Client: My target is a toxin of the RelE/ParE family, from a type II toxin-antitoxin system in Chitinophagaceae, and my binder is a nanobody. Where do they meet?

The target sequence, possibly a single domain, is: MASKPKEIIVSPLAAKDLDELYHYLQSEFEQIAVEKFNKKWISFLAVIATHPRLFPILNKQKNLRKYAIHPKTLIVYKPSVRAIEIVTVFNNRQNPKNLKLLISRKK

The starting nanobody is: QVQLQESGGGLVQAGGSLRLSCAASGSITSDDIAGWYRQAPGKQREFVAISYKDIRVYAGSVKGRFTISRDNAKNTVYLQMNSLEPEDTAVYYCNVNKNGRSYWGQGTQVTVSA

Consultant: The site combines a target strand, around Ile8 to Val10, with a helix carrying Ile42, Ala46 and Ala49. The nanobody's CDR2 and nearby framework lie along the strand and form backbone hydrogen bonds with it, while side chains from CDR1 and CDR2 meet the helix. Numbering is sequential along each chain, with no antibody scheme. All structures and outcomes here come from a structure prediction model, without experimental confirmation.

Client: With that nanobody as the template, what does Asp54→Glu in CDR2 do?

Consultant: Predicted affinity is higher. Asp54 only grazes the target's Pro5, whereas Glu54 rests against it. The extra methylene probably provides the reach to meet the proline ring while keeping the same charge. This design becomes the template.

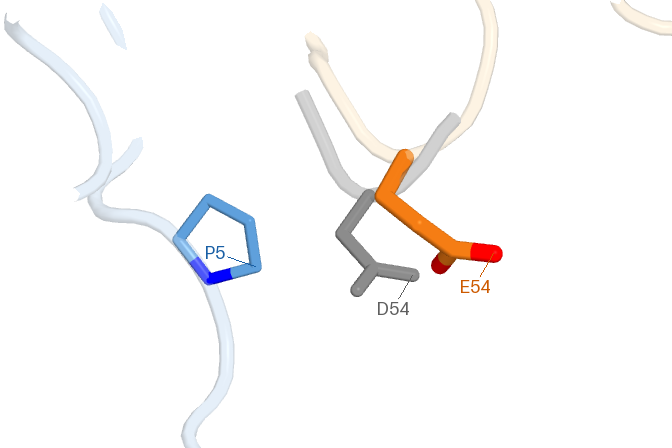
Asp54→Glu beside Pro5, with the old side chain in gray, the new one in orange and the target in blue. Each close-up shows one of several predicted models, with close polar atoms joined by dashes; the description keeps to bonds found in a majority of the models.

Client: What about Tyr52→Ala, also in CDR2?

Consultant: Predicted affinity is essentially unchanged. Alanine still contacts the target's Ile42, as tyrosine does, and the binder's Ile55 picks up a contact with Leu45 on the helix. The aromatic ring seems dispensable, or its loss is offset by that new packing. The template keeps Tyr52.

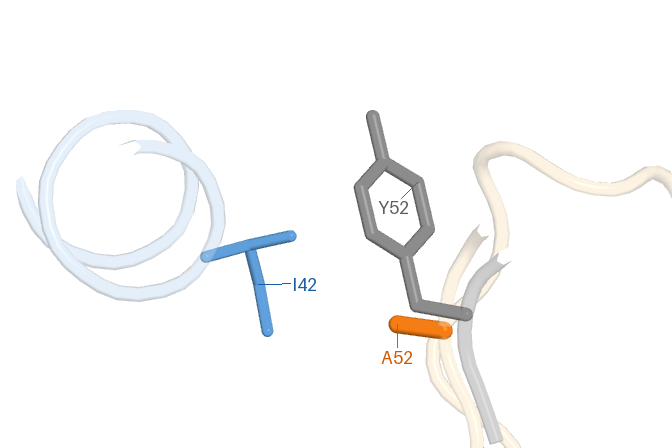
Tyr52→Ala with the target's Ile42.

Client: And Val57→Leu, further along CDR2?

Consultant: That design is far less likely to bind, by the model. Val57 sits against the target's Ile8, but with leucine the nanobody has no reliable placement. Both are hydrophobic, so shape is the likely issue: valine is compact and its β-branching suits a strand, while leucine carries its bulk further out. Val57 stays.

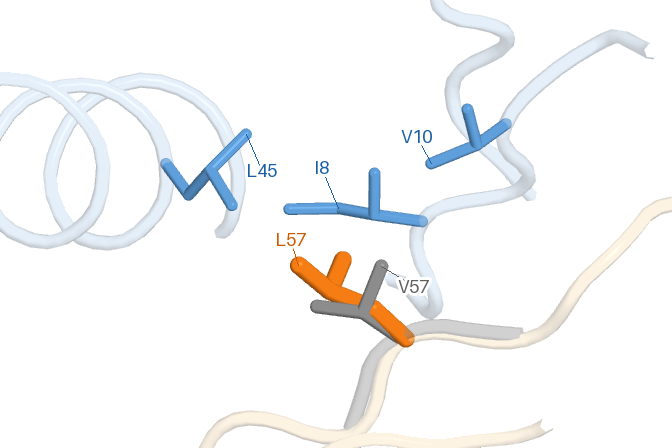
Val57→Leu laid onto the earlier design's pose, with the target's Ile8, Val10 and Leu45.

Client: How does Ile55→Phe in CDR2 fare?

Consultant: It is computed to be strongly unfavorable. In the template, Ile55 lies against Ala46 on the target helix. With phenylalanine, the model cannot settle on a complex. A large, rigid ring may not fit where the loop comes so close to the helix, and the change is dropped.

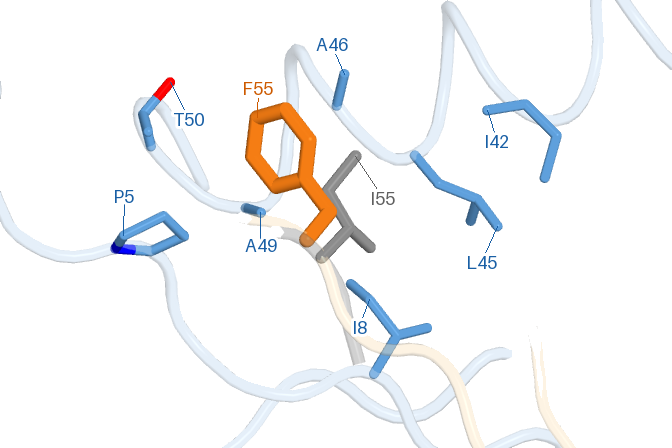
Ile55→Phe among target residues including Ile42, Leu45, Ala46 and Ala49.

Client: What happens with Tyr58→Pro, at the end of CDR2?

Consultant: The change is expected to reduce affinity sharply. Tyr58 lays its side chain against the target's Glu7 and Ile9, and its backbone hydrogen-bonds with Ile8 and Val10. The proline design has no dependable pose. Proline removes both the aromatic ring and the backbone NH, so either loss could be responsible. Tyr58 remains.

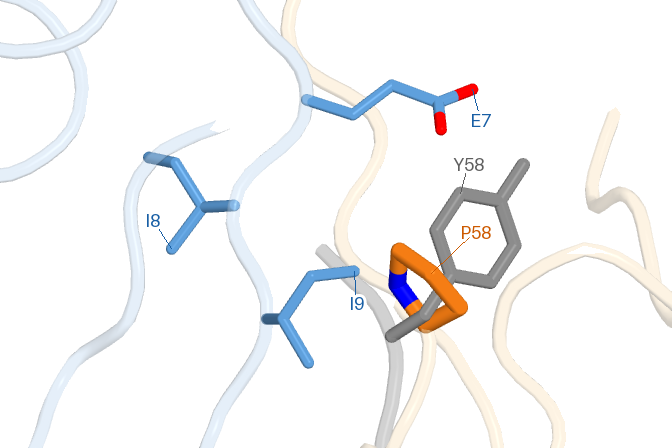
Tyr58→Pro superimposed on the earlier design's pose, with the target's Glu7, Ile8 and Ile9.

Client: Back at position 55, what about Ile55→Val?

Consultant: This design is more likely to bind, by the model. Where the template's isoleucine contacts Ala46, valine contacts both Ala46 and Ala49 of the target. Being a carbon smaller, it plausibly nestles more closely against these short alanine side chains, which also fits the result with bulky phenylalanine. Val55 joins Glu54 in the template.

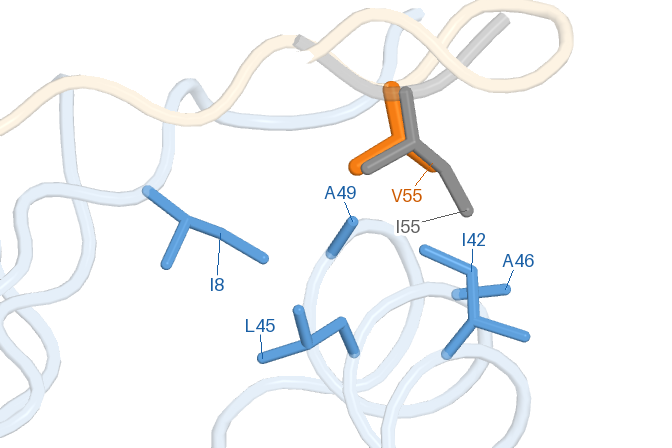
Ile55→Val with the target's Ile8, Ile42, Leu45, Ala46 and Ala49.

Client: How about Tyr58→Asn?

Consultant: Predicted affinity is much lower. Tyrosine's contacts along the target strand, from Glu7 to Val10, give way to an uncertain pose. Asparagine does have a backbone NH, so that group alone is not enough. The ring's packing against Glu7 and Ile9 probably helps hold the strands together. The template is unchanged.

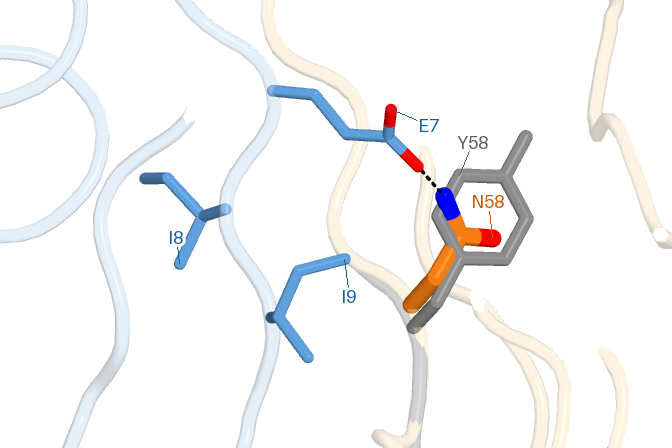
Tyr58→Asn next to the target's Glu7, Ile8 and Ile9.

Client: What does Val57→Leu do now that Val55 is in place?

Consultant: It is again computed to be highly unfavorable. Valine still meets the target's Ile8 in the template, and leucine again leaves the docking unresolved. Trimming nearby position 55 does not rescue it, which suggests the preference for valine is local to position 57. The change is not kept.

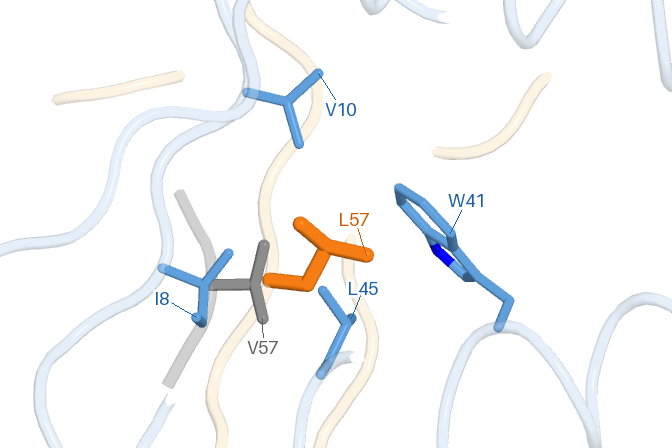
Val57→Leu with the target's Ile8, Val10, Trp41 and Leu45.

Client: And its CDR2 neighbor, with Arg56→Asn?

Consultant: The model makes this design much less likely to bind. Arg56 forms a backbone hydrogen bond with the target's Ile8, and with asparagine no trustworthy pose emerges. The contacts don't explain this, since asparagine has the same backbone groups. Its weaker tendency to form strands, or the loss of positive charge, could contribute. Arg56 is retained.

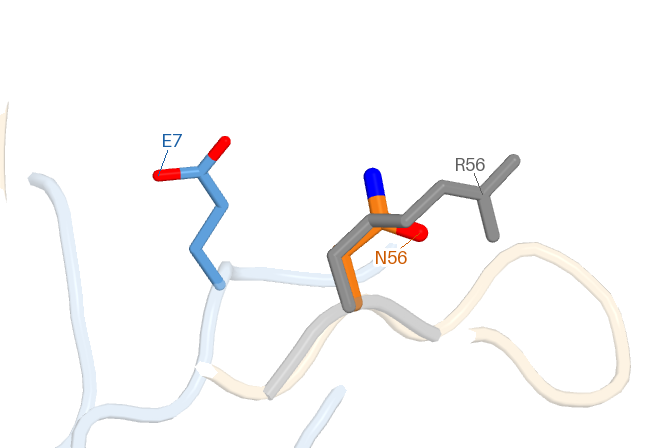
Arg56→Asn near the target's Glu7.

Client: What is the prediction for Tyr58→Gln?

Consultant: A large drop in affinity is expected. Tyrosine covers the target's Glu7 and Ile9 while pairing with the strand, but the glutamine design cannot be placed with confidence. Glutamine is longer than asparagine, yet it too lacks a broad, flat surface. All three replacements point to a need for the ring, so the template keeps tyrosine.

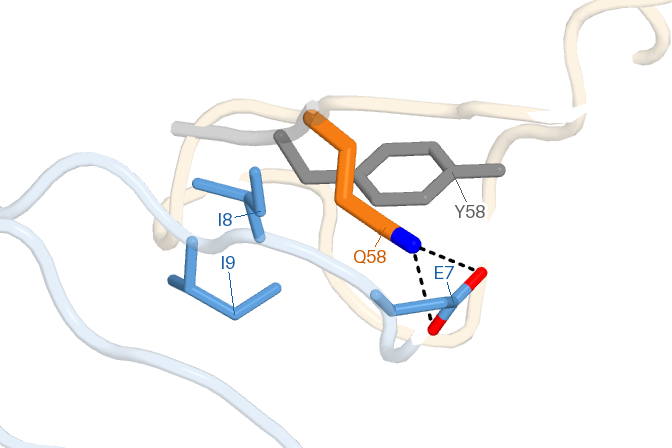
Tyr58→Gln alongside the target's Glu7, Ile8 and Ile9.

Client: Turning to CDR1, what about Ile33→Thr?

Consultant: That change is expected to enhance affinity. Ile33 presses against the target's Ile42, whereas threonine only brushes it, so added contact cannot explain the gain. Threonine keeps the β-branch in a smaller side chain, and may ease crowding against the helix. The template now carries Thr33, Glu54 and Val55.

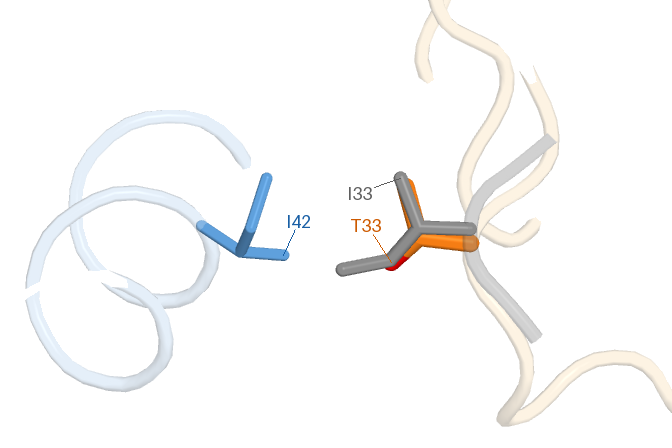
Ile33→Thr facing the target's Ile42.

Client: In CDR3, how does Asn97→Arg do?

Consultant: The design is about as likely to bind as the template, by the model. Asn97 makes only glancing contact with the target's Asn38. Arginine lies against Asn38 and forms a salt bridge with Glu35. The cost of ordering a flexible side chain and stripping water from the charges may cancel the benefit. Asn97 stays.

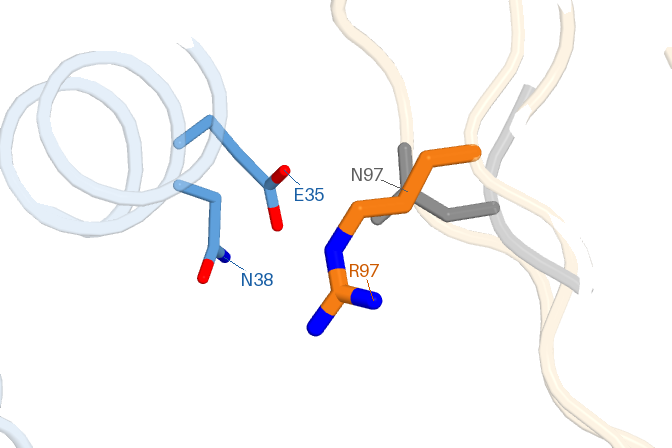
Asn97→Arg with the target's Glu35 and Asn38.

Client: What about Val55→Phe?

Consultant: Predicted affinity falls steeply. Valine fits against the target's Ala46 and Ala49, while phenylalanine once more leaves the model unsure where the nanobody sits. With valine ahead of isoleucine and phenylalanine far behind, the space beside this helix appears tight. The template retains Val55.

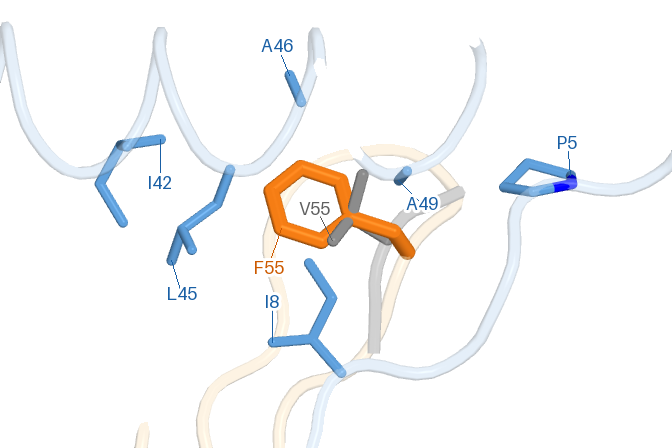
Val55→Phe amid target residues including Ile42, Leu45, Ala46 and Ala49.

Client: And Ser102→Ala in CDR3?

Consultant: It is computed to be roughly neutral. Neither serine nor alanine makes lasting contact with the target, so removing the hydroxyl presumably leaves the interface alone. The change is not carried forward.

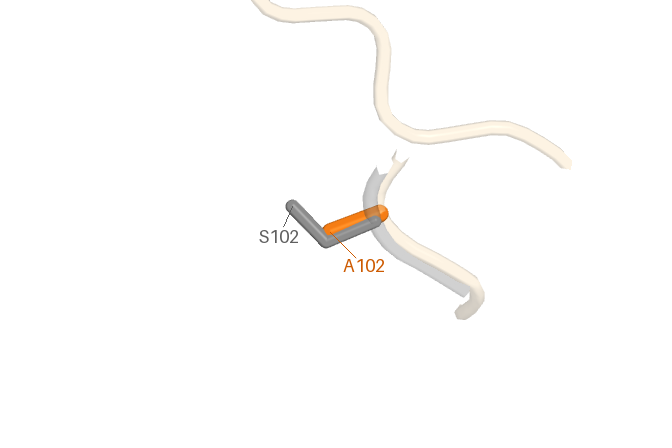
Ser102→Ala, with no target residue close enough to be drawn.

Client: What comes of Arg56→Tyr?

Consultant: Predicted affinity is lower, though the drop is less severe than with asparagine. Tyrosine keeps arginine's backbone hydrogen bond with the target's Ile8, so the contacts again leave the loss unexplained. Both replacements remove a positive charge near the target's Glu7, which might matter, although no salt bridge is modelled there. Tyrosine's greater ease in a strand could soften the loss. The template keeps Arg56.

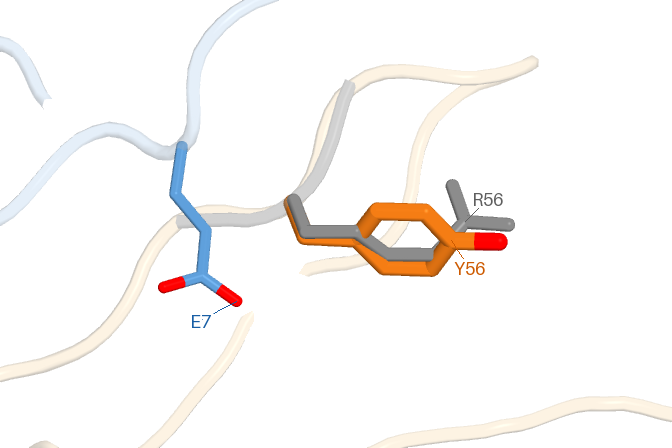
Arg56→Tyr near the target's Glu7.

Client: Returning to CDR1, how does Thr33→Val compare?

Consultant: Predicted affinity stays about level. Valine makes fuller contact with the target's Ile42 than threonine's light touch, without a gain. The two have nearly the same shape, so size and branching seem to count for more here than the hydroxyl. Thr33 remains.

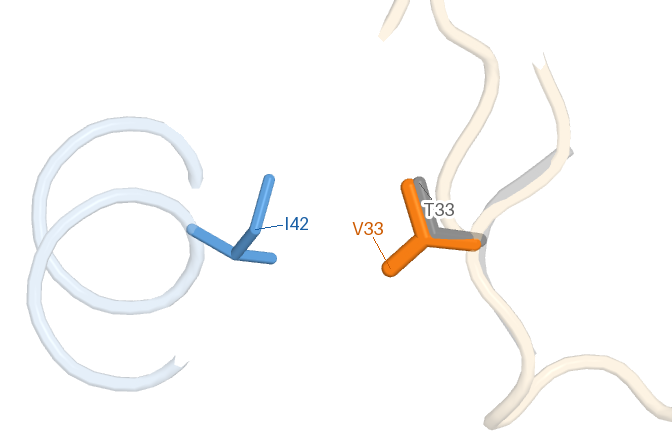
Thr33→Val beside the target's Ile42.

Client: And Thr33→Leu?

Consultant: It is expected to reduce affinity greatly. Leucine rests against the target's Ile42, which threonine only skims, so the contacts alone don't account for the loss. Leucine is larger and branches further from the backbone, and may crowd the helix or neighboring binder residues. That would fit the preference for threonine or valine over isoleucine. The template keeps Thr33.

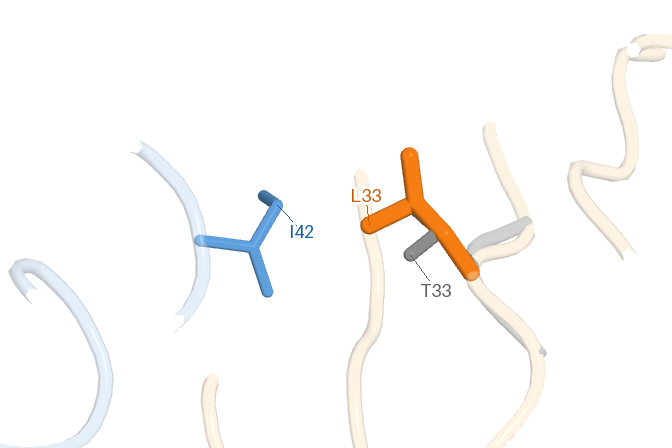
Thr33→Leu against the target's Ile42.

Client: Which design is best overall?

Consultant: The one combining Ile33→Thr, Asp54→Glu and Ile55→Val. By the model, it is far more likely to bind than the starting nanobody, and its interface is predicted with confidence.

Its sequence is: QVQLQESGGGLVQAGGSLRLSCAASGSITSDDTAGWYRQAPGKQREFVAISYKEVRVYAGSVKGRFTISRDNAKNTVYLQMNSLEPEDTAVYYCNVNKNGRSYWGQGTQVTVSA

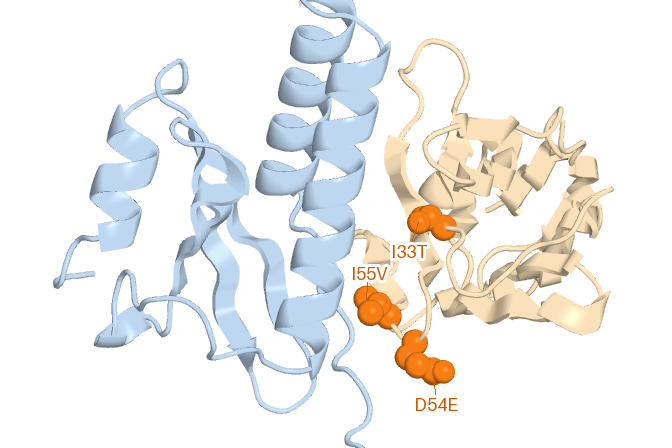
The whole final complex, with the target in pale blue, the binder in pale orange and the side chains that differ from the start as orange spheres.

Client: So what does this target want from a binder?

Consultant: The predictions favor a binder that pairs with the target strand and fits closely against the helix. The binder's Arg56, Tyr58 and Gly60 make the backbone hydrogen bonds with Ile8 and Val10. Along that stretch, the model prefers arginine at 56, compact valine at 57 against Ile8, and the tyrosine ring at 58 over Glu7 and Ile9. Framework residues Phe47 and Lys63 add contacts with the target's Val10 and Ile9, respectively, though their side chains are untested.

Facing the helix, small β-branched side chains are favored: valine at 55 against Ala46 and Ala49, and threonine or valine at 33 near Ile42. At 54, glutamate supplies the length to reach the target's Pro5. Tyr52 contacts Ile42 and Ala46 in the final design, but alanine is tolerated there in an earlier template, and neither CDR3 change brings a predicted gain, even with a new salt bridge.

The predictions argue against leucine at 33 or 57, phenylalanine at 55, asparagine or tyrosine at 56, and proline, asparagine or glutamine at 58. On this surface, they favor a well-fitting side chain over one that merely adds contact.